Target: a YopX family protein from Prevotella, possibly a single domain of it.

Target sequence: MKREILFRGKRVDNGEWVYGRGLQQCKDELGNEIVAIFKDVVKSKNCIKKEGRYTLYYVPVKAETLGQYTGLKDKNRKKIFEGDIISYYTKEIYCINPGCDLAVQGYEIKLIKKEYEVKYIDGSFCVDDETYHPLPISHYGIHSEEFDEFKASVDHEFYFDTNGYKLDDSIIGIEIIGNIIDNPELMK

Starting binder sequence: GTLEFLSPLRFPWGDDVYLFQPVARKTAEGRYEADLRDGNLVLHLIIFLDPAARAIQVDYRFEDRS

In silico complex, binder last:
């Protein structure tokens, strides 16, 4: 089954988001690059064997706002697009008795909330996480259910062996909190 | 002037869909033409660009010269 193809961009004429399955790029006689999202293709009623006519109704968008649907949805079932800012959690391990590896008394595991932009990096949609460079969002662990179970286990006891955890580079609890175009203040 | 397509246009004919990235020469205001060849098959193309209607109309005709 093919992944759903969907694009978005800010309309040049009014600044509102437009969504569509079609993208066309062309260069006019002045050298200006035109980026346009197509919502609809209107077929000609006069098509015959060797001839055809169709009309593409397009919406010009600002090229810097163009983003592709990642194929993934956040925890609220909202489609995640390139350029969205997401919040999520990762697991970080802290050594108890820092400064001496030979005298480690145990480990503490914490969930660290992070907020980063979704980017297309090295063939996949990722966040450029400070700890995980880059972290593919396809490693999205499912749900608050897994998050709640993990948090409960950490709250109860001092944990010495993390091999019993699913301590992987999984990204947990993705929530869209904005995007880099509408919400640049959310970065940093 | 010219209108250069940086992504392909689609040209259905029969059960096939042909894909071309034309560079069409301007023949009148808002009207561009190209002739594209794939072996013995010639595609005659007229493109009308109407920015006011936000529309690109594609008129095409295949000619088989085999």
């Amino acid at each position: 089954m093919k992944r759903e193809i969907l694009f978005r961009g800010k309309r040049v004429d009014n600044g509102e988001w437009v969504y569509g399955r079609g993208l066309q790029q062309c260069k006019d006689e002045l050298g200006n690059e035109i980026v346009a999202i197509f919502k609809d293709v209107v077929k000609s009623k006069n098509c015959i064997k060797k001839e055809g006519r169709y009309t593409l109704y397009y919406v010009p968008v600002k090229a810097e706002t163009l983003g592709q649907y990642t194929g993934l949805k956040d925890k609220n079932r909202k489609k995640i697009f390139e350029g969205d800012i997401i919040s999520y959690y990762t697991k970080e391990i802290y050594c108890i008795n820092p400064g001496c590896d030979l005298a480690v008394q145990g480990y503490e595991i914490k969930l660290i909330k992070k907020e980063y932009e979704v980017k297309y990096i090295d063939g996949s949609f990722c966040v450029d996480d400070e700890t995980y460079h880059p972290l593919p969002i396809s490693h999205y662990g499912i749900h608050s259910e897994e998050f709640d179970e993990f948090k409960a286990s950490v709250d109860h006891e001092f944990y010495f062996d993390t091999n019993g955890y699913k301590l992987d580079d999984s990204i947990i609890g993705i929530e869209i909190i904005g995007n880099i175009i509408d919400n640049p203040e959310l970065m940093k | 002037g010219t209108l250069e397509f940086l992504s392909p246009l689609r040209f259905p004919w029969g059960d096939d869909v042909y894909l071309f990235q034309p560079v069409a020469r301007k023949t009148a205001e808002g009207r561009y033409e190209a002739d594209l060849r794939d072996g013995n098959l010639v595609l005659h193309l007229i493109i009308f660009l109407d920015p006011a209607a936000r529309a690109i109309q594609v008129d095409y005709r295949f000619e088989d010269r085999s």

All structures and binding outcomes here are computed predictions, and none has been measured.

## Mutant 1

The binder's Phe5 packs against target Gln24 and Cys26, while its Ile56 pairs backbones with target Leu56 and rests on Tyr58. How does Phe5Gln/Ile56Phe alter predicted recognition of the target?

Result: Recognition worsens. Phe56 adds packing on target Phe38 and Leu56, but Gln5 only grazes Gln24, and the binder's first strand loses its contacts with target Cys26, Lys27 and Glu29. The Phe5 ring may hold that strand down, though either substitution could be responsible.

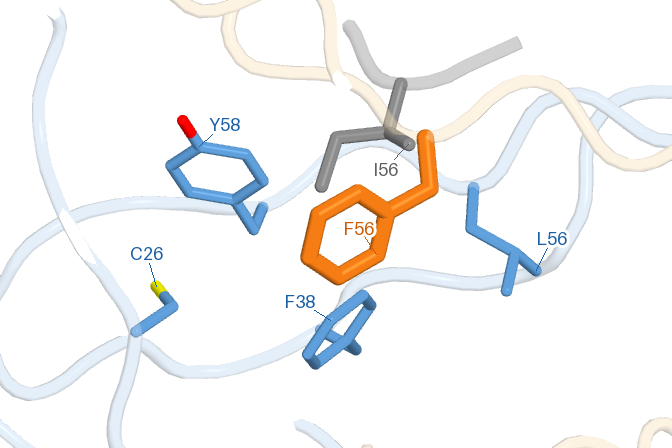
Ile56Phe near target Cys26, Phe38, Leu56 and Tyr58, with the old side chain gray, the new one orange and target residues blue. Each close-up shows one of several predicted models, with close polar atoms joined by dashes; the discussion ignores those that don't recur across predictions.

## Mutant 2

The binder's Glu4 forms a backbone hydrogen bond with target Lys27. Is Glu4Phe predicted to be the better binder?

Result: No, it is predicted to be far worse, and no reliable binding arrangement emerges. A backbone bond does not explain a side-chain preference, but an acid may suit the positive Lys27 better than a hydrophobic ring does.

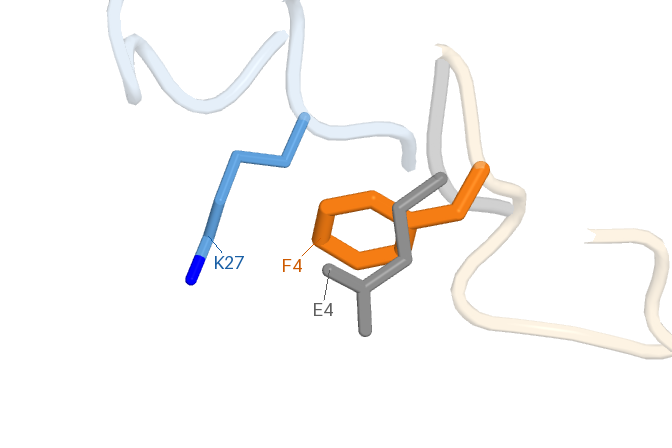
Glu4Phe beside target Lys27, with the mutant overlaid on the parent's pose.

## Mutant 3

The binder's loop residue Pro51 brushes target Tyr58, and its Ala55 packs against target Tyr57. Is Pro51Asn/Ala55Ile expected to bind worse than the parent?

Result: Yes, far worse. The mutant cannot be placed on the target with confidence. Losing proline's rigidity might loosen the loop, but this pair does not separate that effect from the added bulk at position 55.

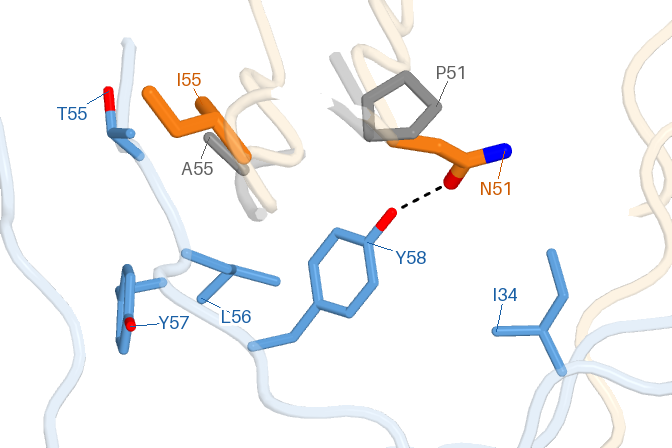
Pro51Asn/Ala55Ile with target Ile34, Thr55, Leu56, Tyr57 and Tyr58.

## Mutant 4

The binder's Tyr32 hydrogen-bonds to target Glu29, and its Asp50 lightly touches target Tyr58. Good or bad for predicted binding: Tyr32Leu/Asp50Glu?

Result: Very bad. Leu32 has no hydroxyl to offer and makes no lasting contact, while Glu50 still only skims Tyr58. Contacts also change farther away, where the binder's Arg10 loses its hydrogen bond to target Tyr54. These changes do not clearly account for so large a drop.

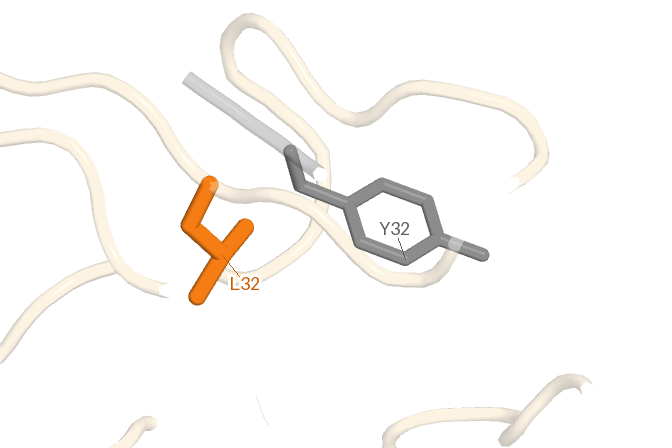
Tyr32Leu, with the parent overlaid on the new pose and no target residue near enough to draw.

## Mutant 5

The binder's Ile56 lies against target Leu56 and Tyr58, and its Gln57 packs on target Arg53. How does Ile56Glu/Gln57Ser alter predicted recognition?

Result: Recognition is about the same, so the parent stays. The binder shifts, and neither new residue keeps a steady contact. New packing of binder Leu6, Leu9 and Phe11 on target Lys27, Leu56 and Tyr54, respectively, may compensate.

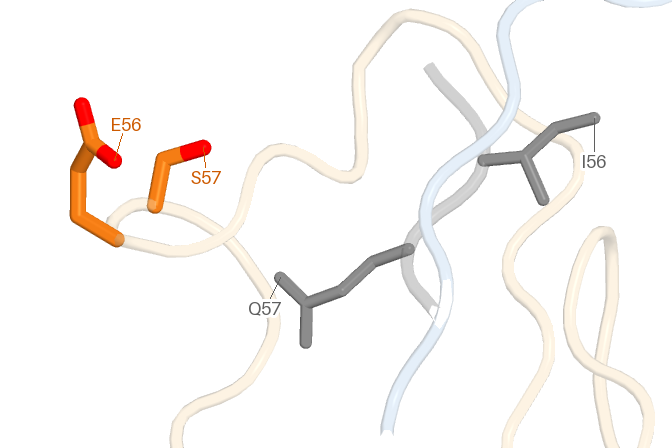
Ile56Glu/Gln57Ser, with the parent overlaid on the new pose and no target residue within drawing range.

## Mutant 6

The binder's Glu4 pairs backbones with target Lys27. Its Tyr60 does the same with target Gly52 and packs on Gly52 and Tyr54. Is Glu4Asp/Tyr60His predicted to be the better binder?

Result: No, it is predicted to be worse. The backbone pairing survives, and His60 gains contact with target Glu51 and a further hydrogen bond to Gly52, but it no longer packs on Tyr54. The smaller ring or the shorter acid at position 4 could be the cause.

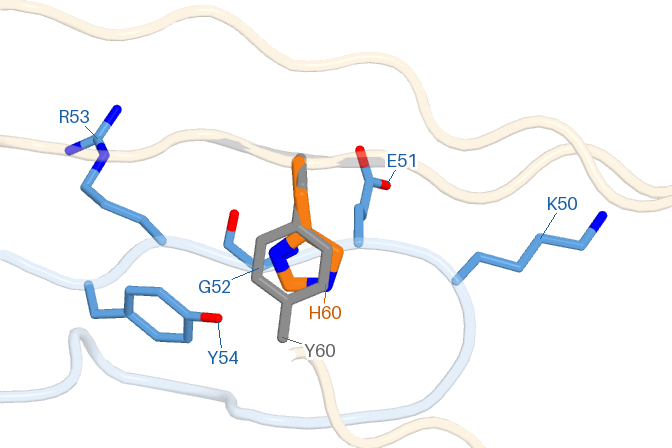
Tyr60His along target Lys50, Glu51, Gly52, Arg53 and Tyr54.

## Mutant 7

The binder's Glu4 and Tyr32 hydrogen-bond to target Lys27 and Glu29, respectively. Is Glu4Leu/Tyr32Glu expected to bind worse than the parent?

Result: Yes, far worse, with no dependable pose. A hydrophobic residue at position 4 again accompanies a large loss, although Glu32 might also repel target Glu29.

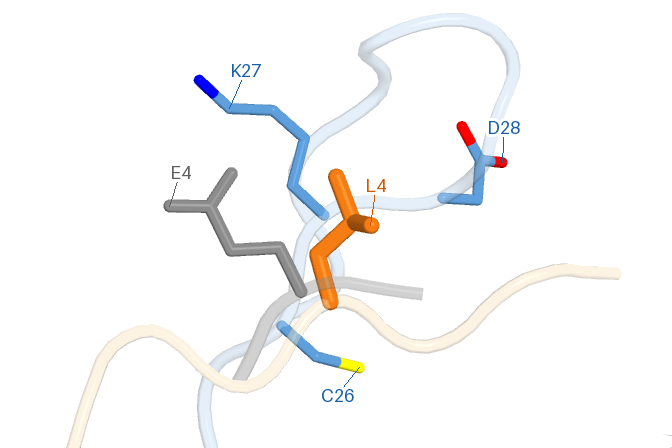
Glu4Leu near target Cys26, Lys27 and Asp28, with the mutant overlaid on the parent's pose.

## Mutant 8

The binder's Leu9 grazes target Gln24, Tyr54 and Leu56, and its Ala53 just reaches target Tyr57. Good or bad for predicted binding: Leu9Ile/Ala53Val?

Result: Good, and this mutant becomes the parent. Val53 packs on target Pro60, while Ile9 makes only light contact with Gln24, Leu56 and Tyr58. The binder shifts, bringing its Phe11 onto target Leu56 and its Trp13 onto target Tyr54, and giving up hydrogen bonds from its Ser7 and Arg10. Better hydrophobic packing may explain the gain, but neither substitution can be credited alone.

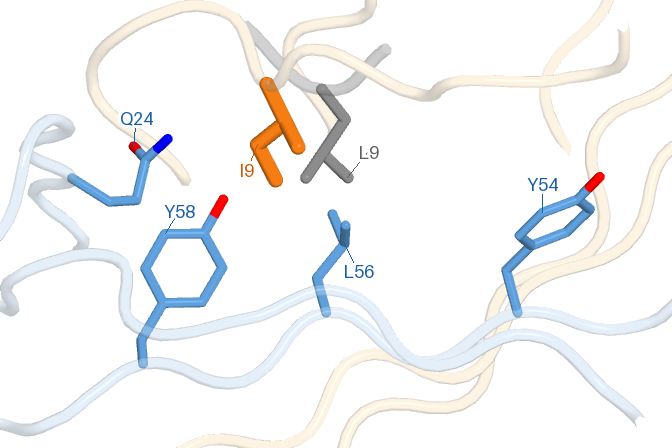
Leu9Ile among target Gln24, Tyr54, Leu56 and Tyr58.

## Mutant 9

In the new parent, binder Arg54 packs against target Asp13. In the starting design it formed a salt bridge there, but also sat close to the like-charged target Arg11. How does Arg54Leu alter predicted recognition?

Result: Recognition improves, and the substitution is carried forward. Leu54 packs on target Gln24, Ala36 and Tyr58 and pairs backbones with Tyr58. The binder moves again, restoring the hydrogen bonds between its Ser7 and target Gln25, while its Val53 eases off Pro60. A compact hydrophobic side chain probably fits this largely nonpolar patch better than a long, charged one.

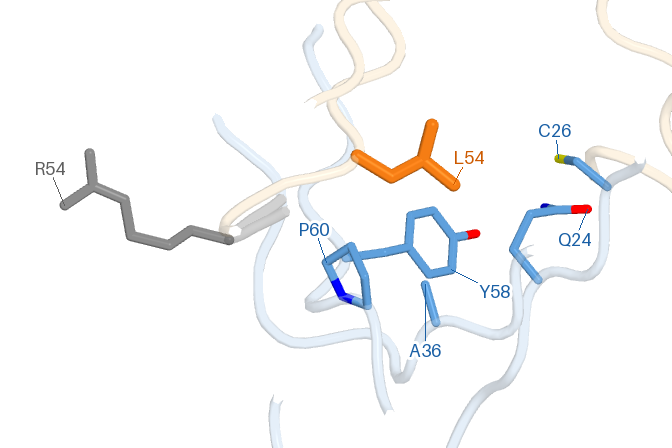
Arg54Leu with target Gln24, Cys26, Ala36, Tyr58 and Pro60, the parent overlaid on the new pose.

## Mutant 10

The binder's Val53 now only brushes target Tyr57, Tyr58 and Pro60. Is Val53Arg predicted to be the better binder?

Result: No, it is predicted to be comparable, and Val53 stays. Arginine makes the same faint contacts, which suggests that this side chain matters little in the present pose.

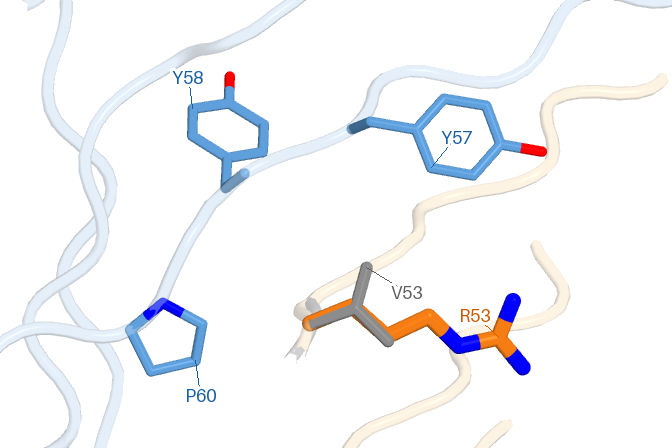
Val53Arg beside target Tyr57, Tyr58 and Pro60.

## Mutant 11

The binder's Lys26 forms a salt bridge with target Glu29, and its Asp59 forms one with target Arg53. Is Lys26Leu/Asp59Glu expected to bind worse than the parent?

Result: No, they are comparable, and the parent is kept. Glu59 preserves the bridge and packing with Arg53. Leu26 makes no steady contact, and binder Tyr32 also lets go of Glu29. These side-chain links to Glu29 appear dispensable here, perhaps because water competes for them.

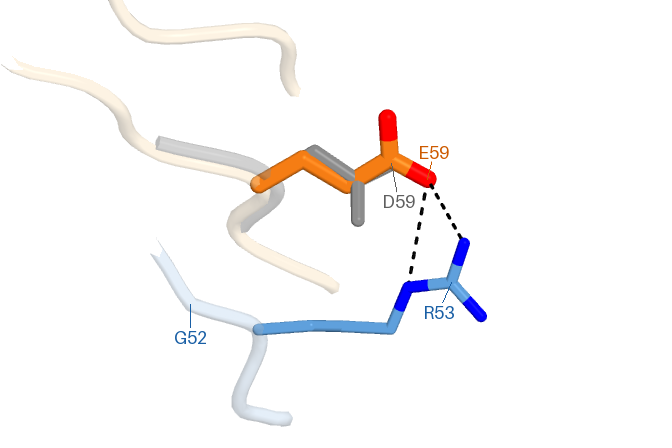
Asp59Glu next to target Gly52 and Arg53.

## Mutant 12

The binder's Ser7 hydrogen-bonds to target Gln24 and the Gln25 backbone, and its Ala55 packs on target Tyr57. Good or bad for predicted binding: Ser7Arg/Ala55Ile?

Result: Neither, so the parent stands. Arg7 trades serine's bonds for packing along target Leu23, Gln24 and Gln25 and a different hydrogen bond to Gln25. Ile55 still rests on Tyr57. Its tolerance here points toward Pro51Asn as the problem in mutant 3, although the parent has changed since then.

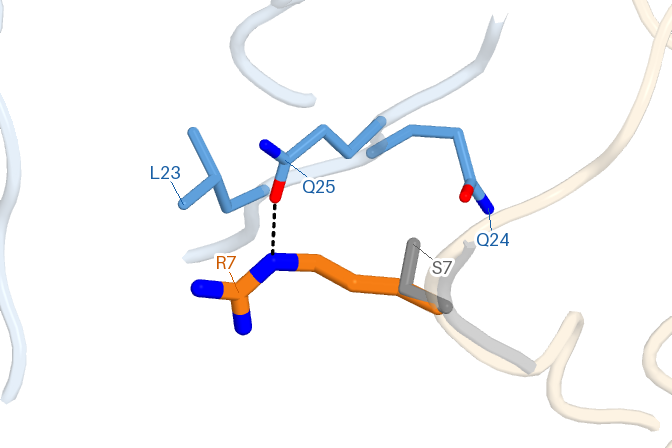
Ser7Arg along target Leu23, Gln24 and Gln25.

## Mutant 13

The binder's Leu3 packs on target Cys26 and Asp28. How does Leu3Phe alter predicted recognition?

Result: Recognition is essentially unchanged, and Leu3 stays. Phe3 covers the same residues, so the larger hydrophobic group seems to find little extra to grip.

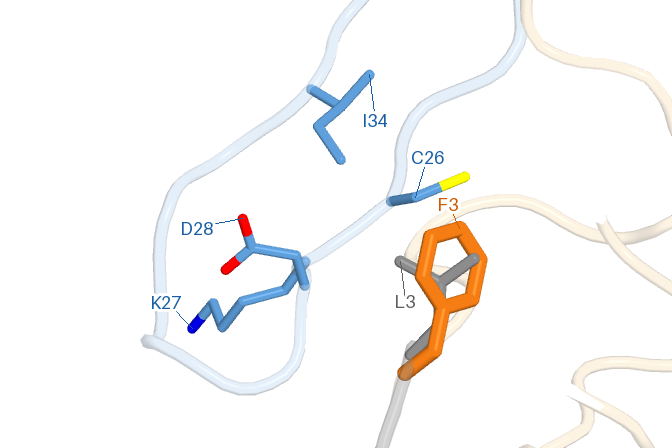
Leu3Phe near target Cys26, Lys27, Asp28 and Ile34.

## Mutant 14

The binder's loop residue Pro8 lightly touches target Gln24. Is Pro8His predicted to be the better binder?

Result: No, it is predicted to be comparable and is not kept. The His8 backbone hydrogen-bonds to Gln24, and binder Trp13 and Tyr60 gain contacts around target residues 48 to 50. Greater loop flexibility may offset these additions.

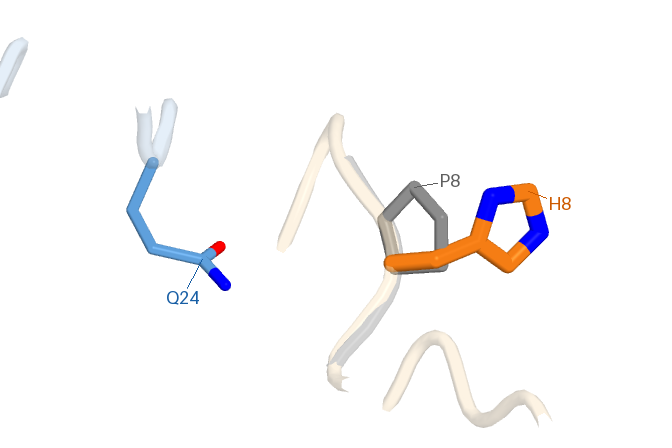
Pro8His beside target Gln24.

## Mutant 15

The binder's Ala52 sits in a loop against target Asp13. Is Ala52Val expected to bind worse than the parent?

Result: No, they are comparable, and Ala52 remains. Valine packs on the same aspartate, a charged partner that probably offers little reward for added hydrophobic surface.

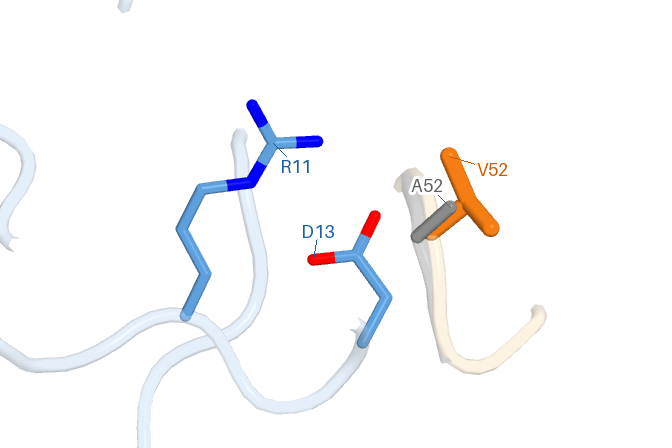
Ala52Val near target Arg11 and Asp13.

## Mutant 16

The binder's Leu6 pairs backbones with target Gln25 and packs on Gln25 and Cys26. Its Phe62 pairs with and packs on target Lys50. Good or bad for predicted binding: Leu6Arg/Phe62Tyr?

Result: Neither, and the parent is retained. Both new residues keep those contacts. Arg6 adds a salt bridge to target Glu33 but also approaches the positive Lys27, so attraction and repulsion may cancel.

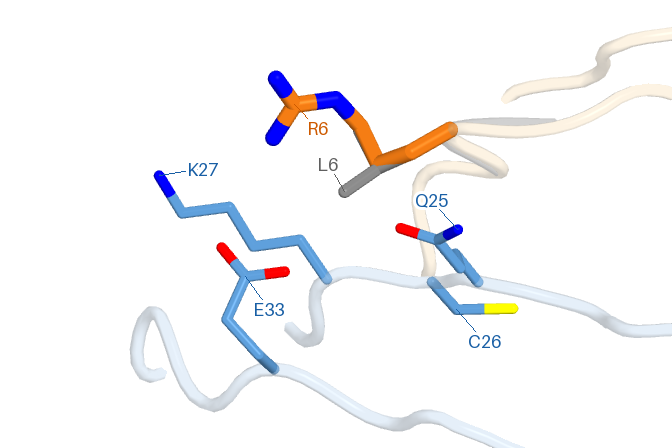
Leu6Arg among target Gln25, Cys26, Lys27 and Glu33.

## Mutant 17

The binder's Leu54 packs on target Gln24, Ala36 and Tyr58 and pairs backbones with Tyr58. How does Leu54Tyr alter predicted recognition?

Result: Recognition worsens, so Leu54 stays. Tyrosine keeps those contacts and also reaches target Cys26 and Pro60, so the contacts alone do not explain the loss. Its rigid ring may crowd the site, or its hydroxyl may be costly to bury.

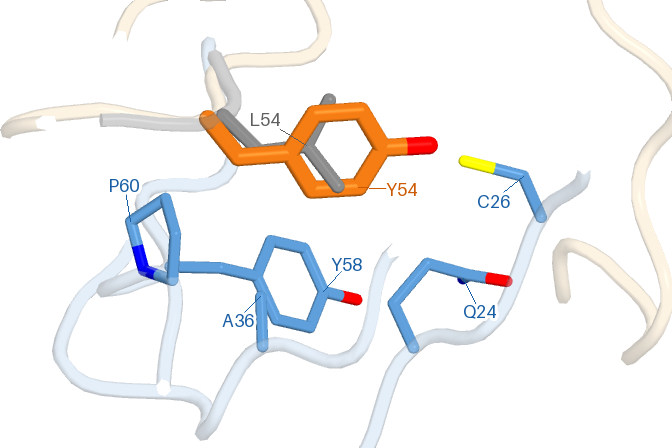
Leu54Tyr among target Gln24, Cys26, Ala36, Tyr58 and Pro60.

## What the predictions favor

The best design is mutant 9, which carries Leu9Ile/Ala53Val/Arg54Leu. It has a confidently modelled interface and is predicted to bind far better than the starting design.

Final binder sequence: GTLEFLSPIRFPWGDDVYLFQPVARKTAEGRYEADLRDGNLVLHLIIFLDPAVLAIQVDYRFEDRS

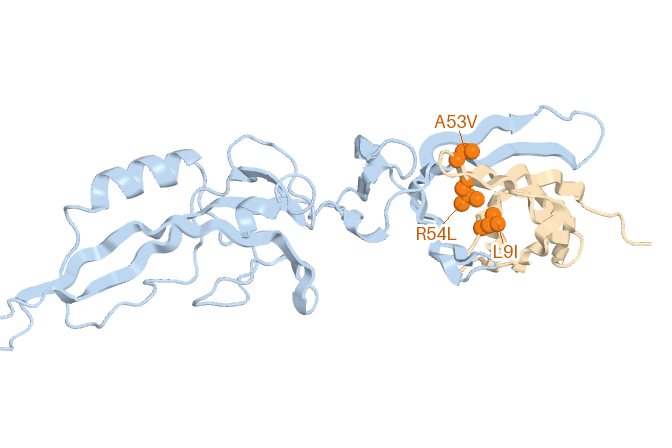
The final complex, with the target pale blue, the binder pale orange and side chains that differ from the start as orange spheres.

The predictions favor a binder that pairs its backbone with the target along two stretches. Binder residues 2 to 7 follow target Glu29 back to Gln24, and binder residues 54 to 62 follow target Tyr58 back to Lys50.

The clearest side-chain preference is at binder position 54, where a medium-sized aliphatic residue suits target Gln24, Ala36 and Tyr58. Leucine outperforms both arginine and tyrosine. Glutamate is favored at position 4, opposite target Lys27, and hydrophobic replacements there are best avoided. Binder Phe5 on target Gln24 and Cys26, and binder Tyr60 on target Gly52 and Tyr54, are worth keeping as aromatics. Pro51 and Tyr32 also merit caution, though the evidence for all four comes from paired substitutions. Ile9 arrived with Val53, and its own contribution is unresolved.

Other binder positions are more permissive. Position 3 accepts leucine or phenylalanine, position 59 takes either acid against target Arg53, and positions 52 and 53 tolerate the larger residues tried. Extra bulk, hydrogen bonds or salt bridges do not by themselves improve predicted binding. The modelled gains come with aliphatic side chains that fit beside the paired strands.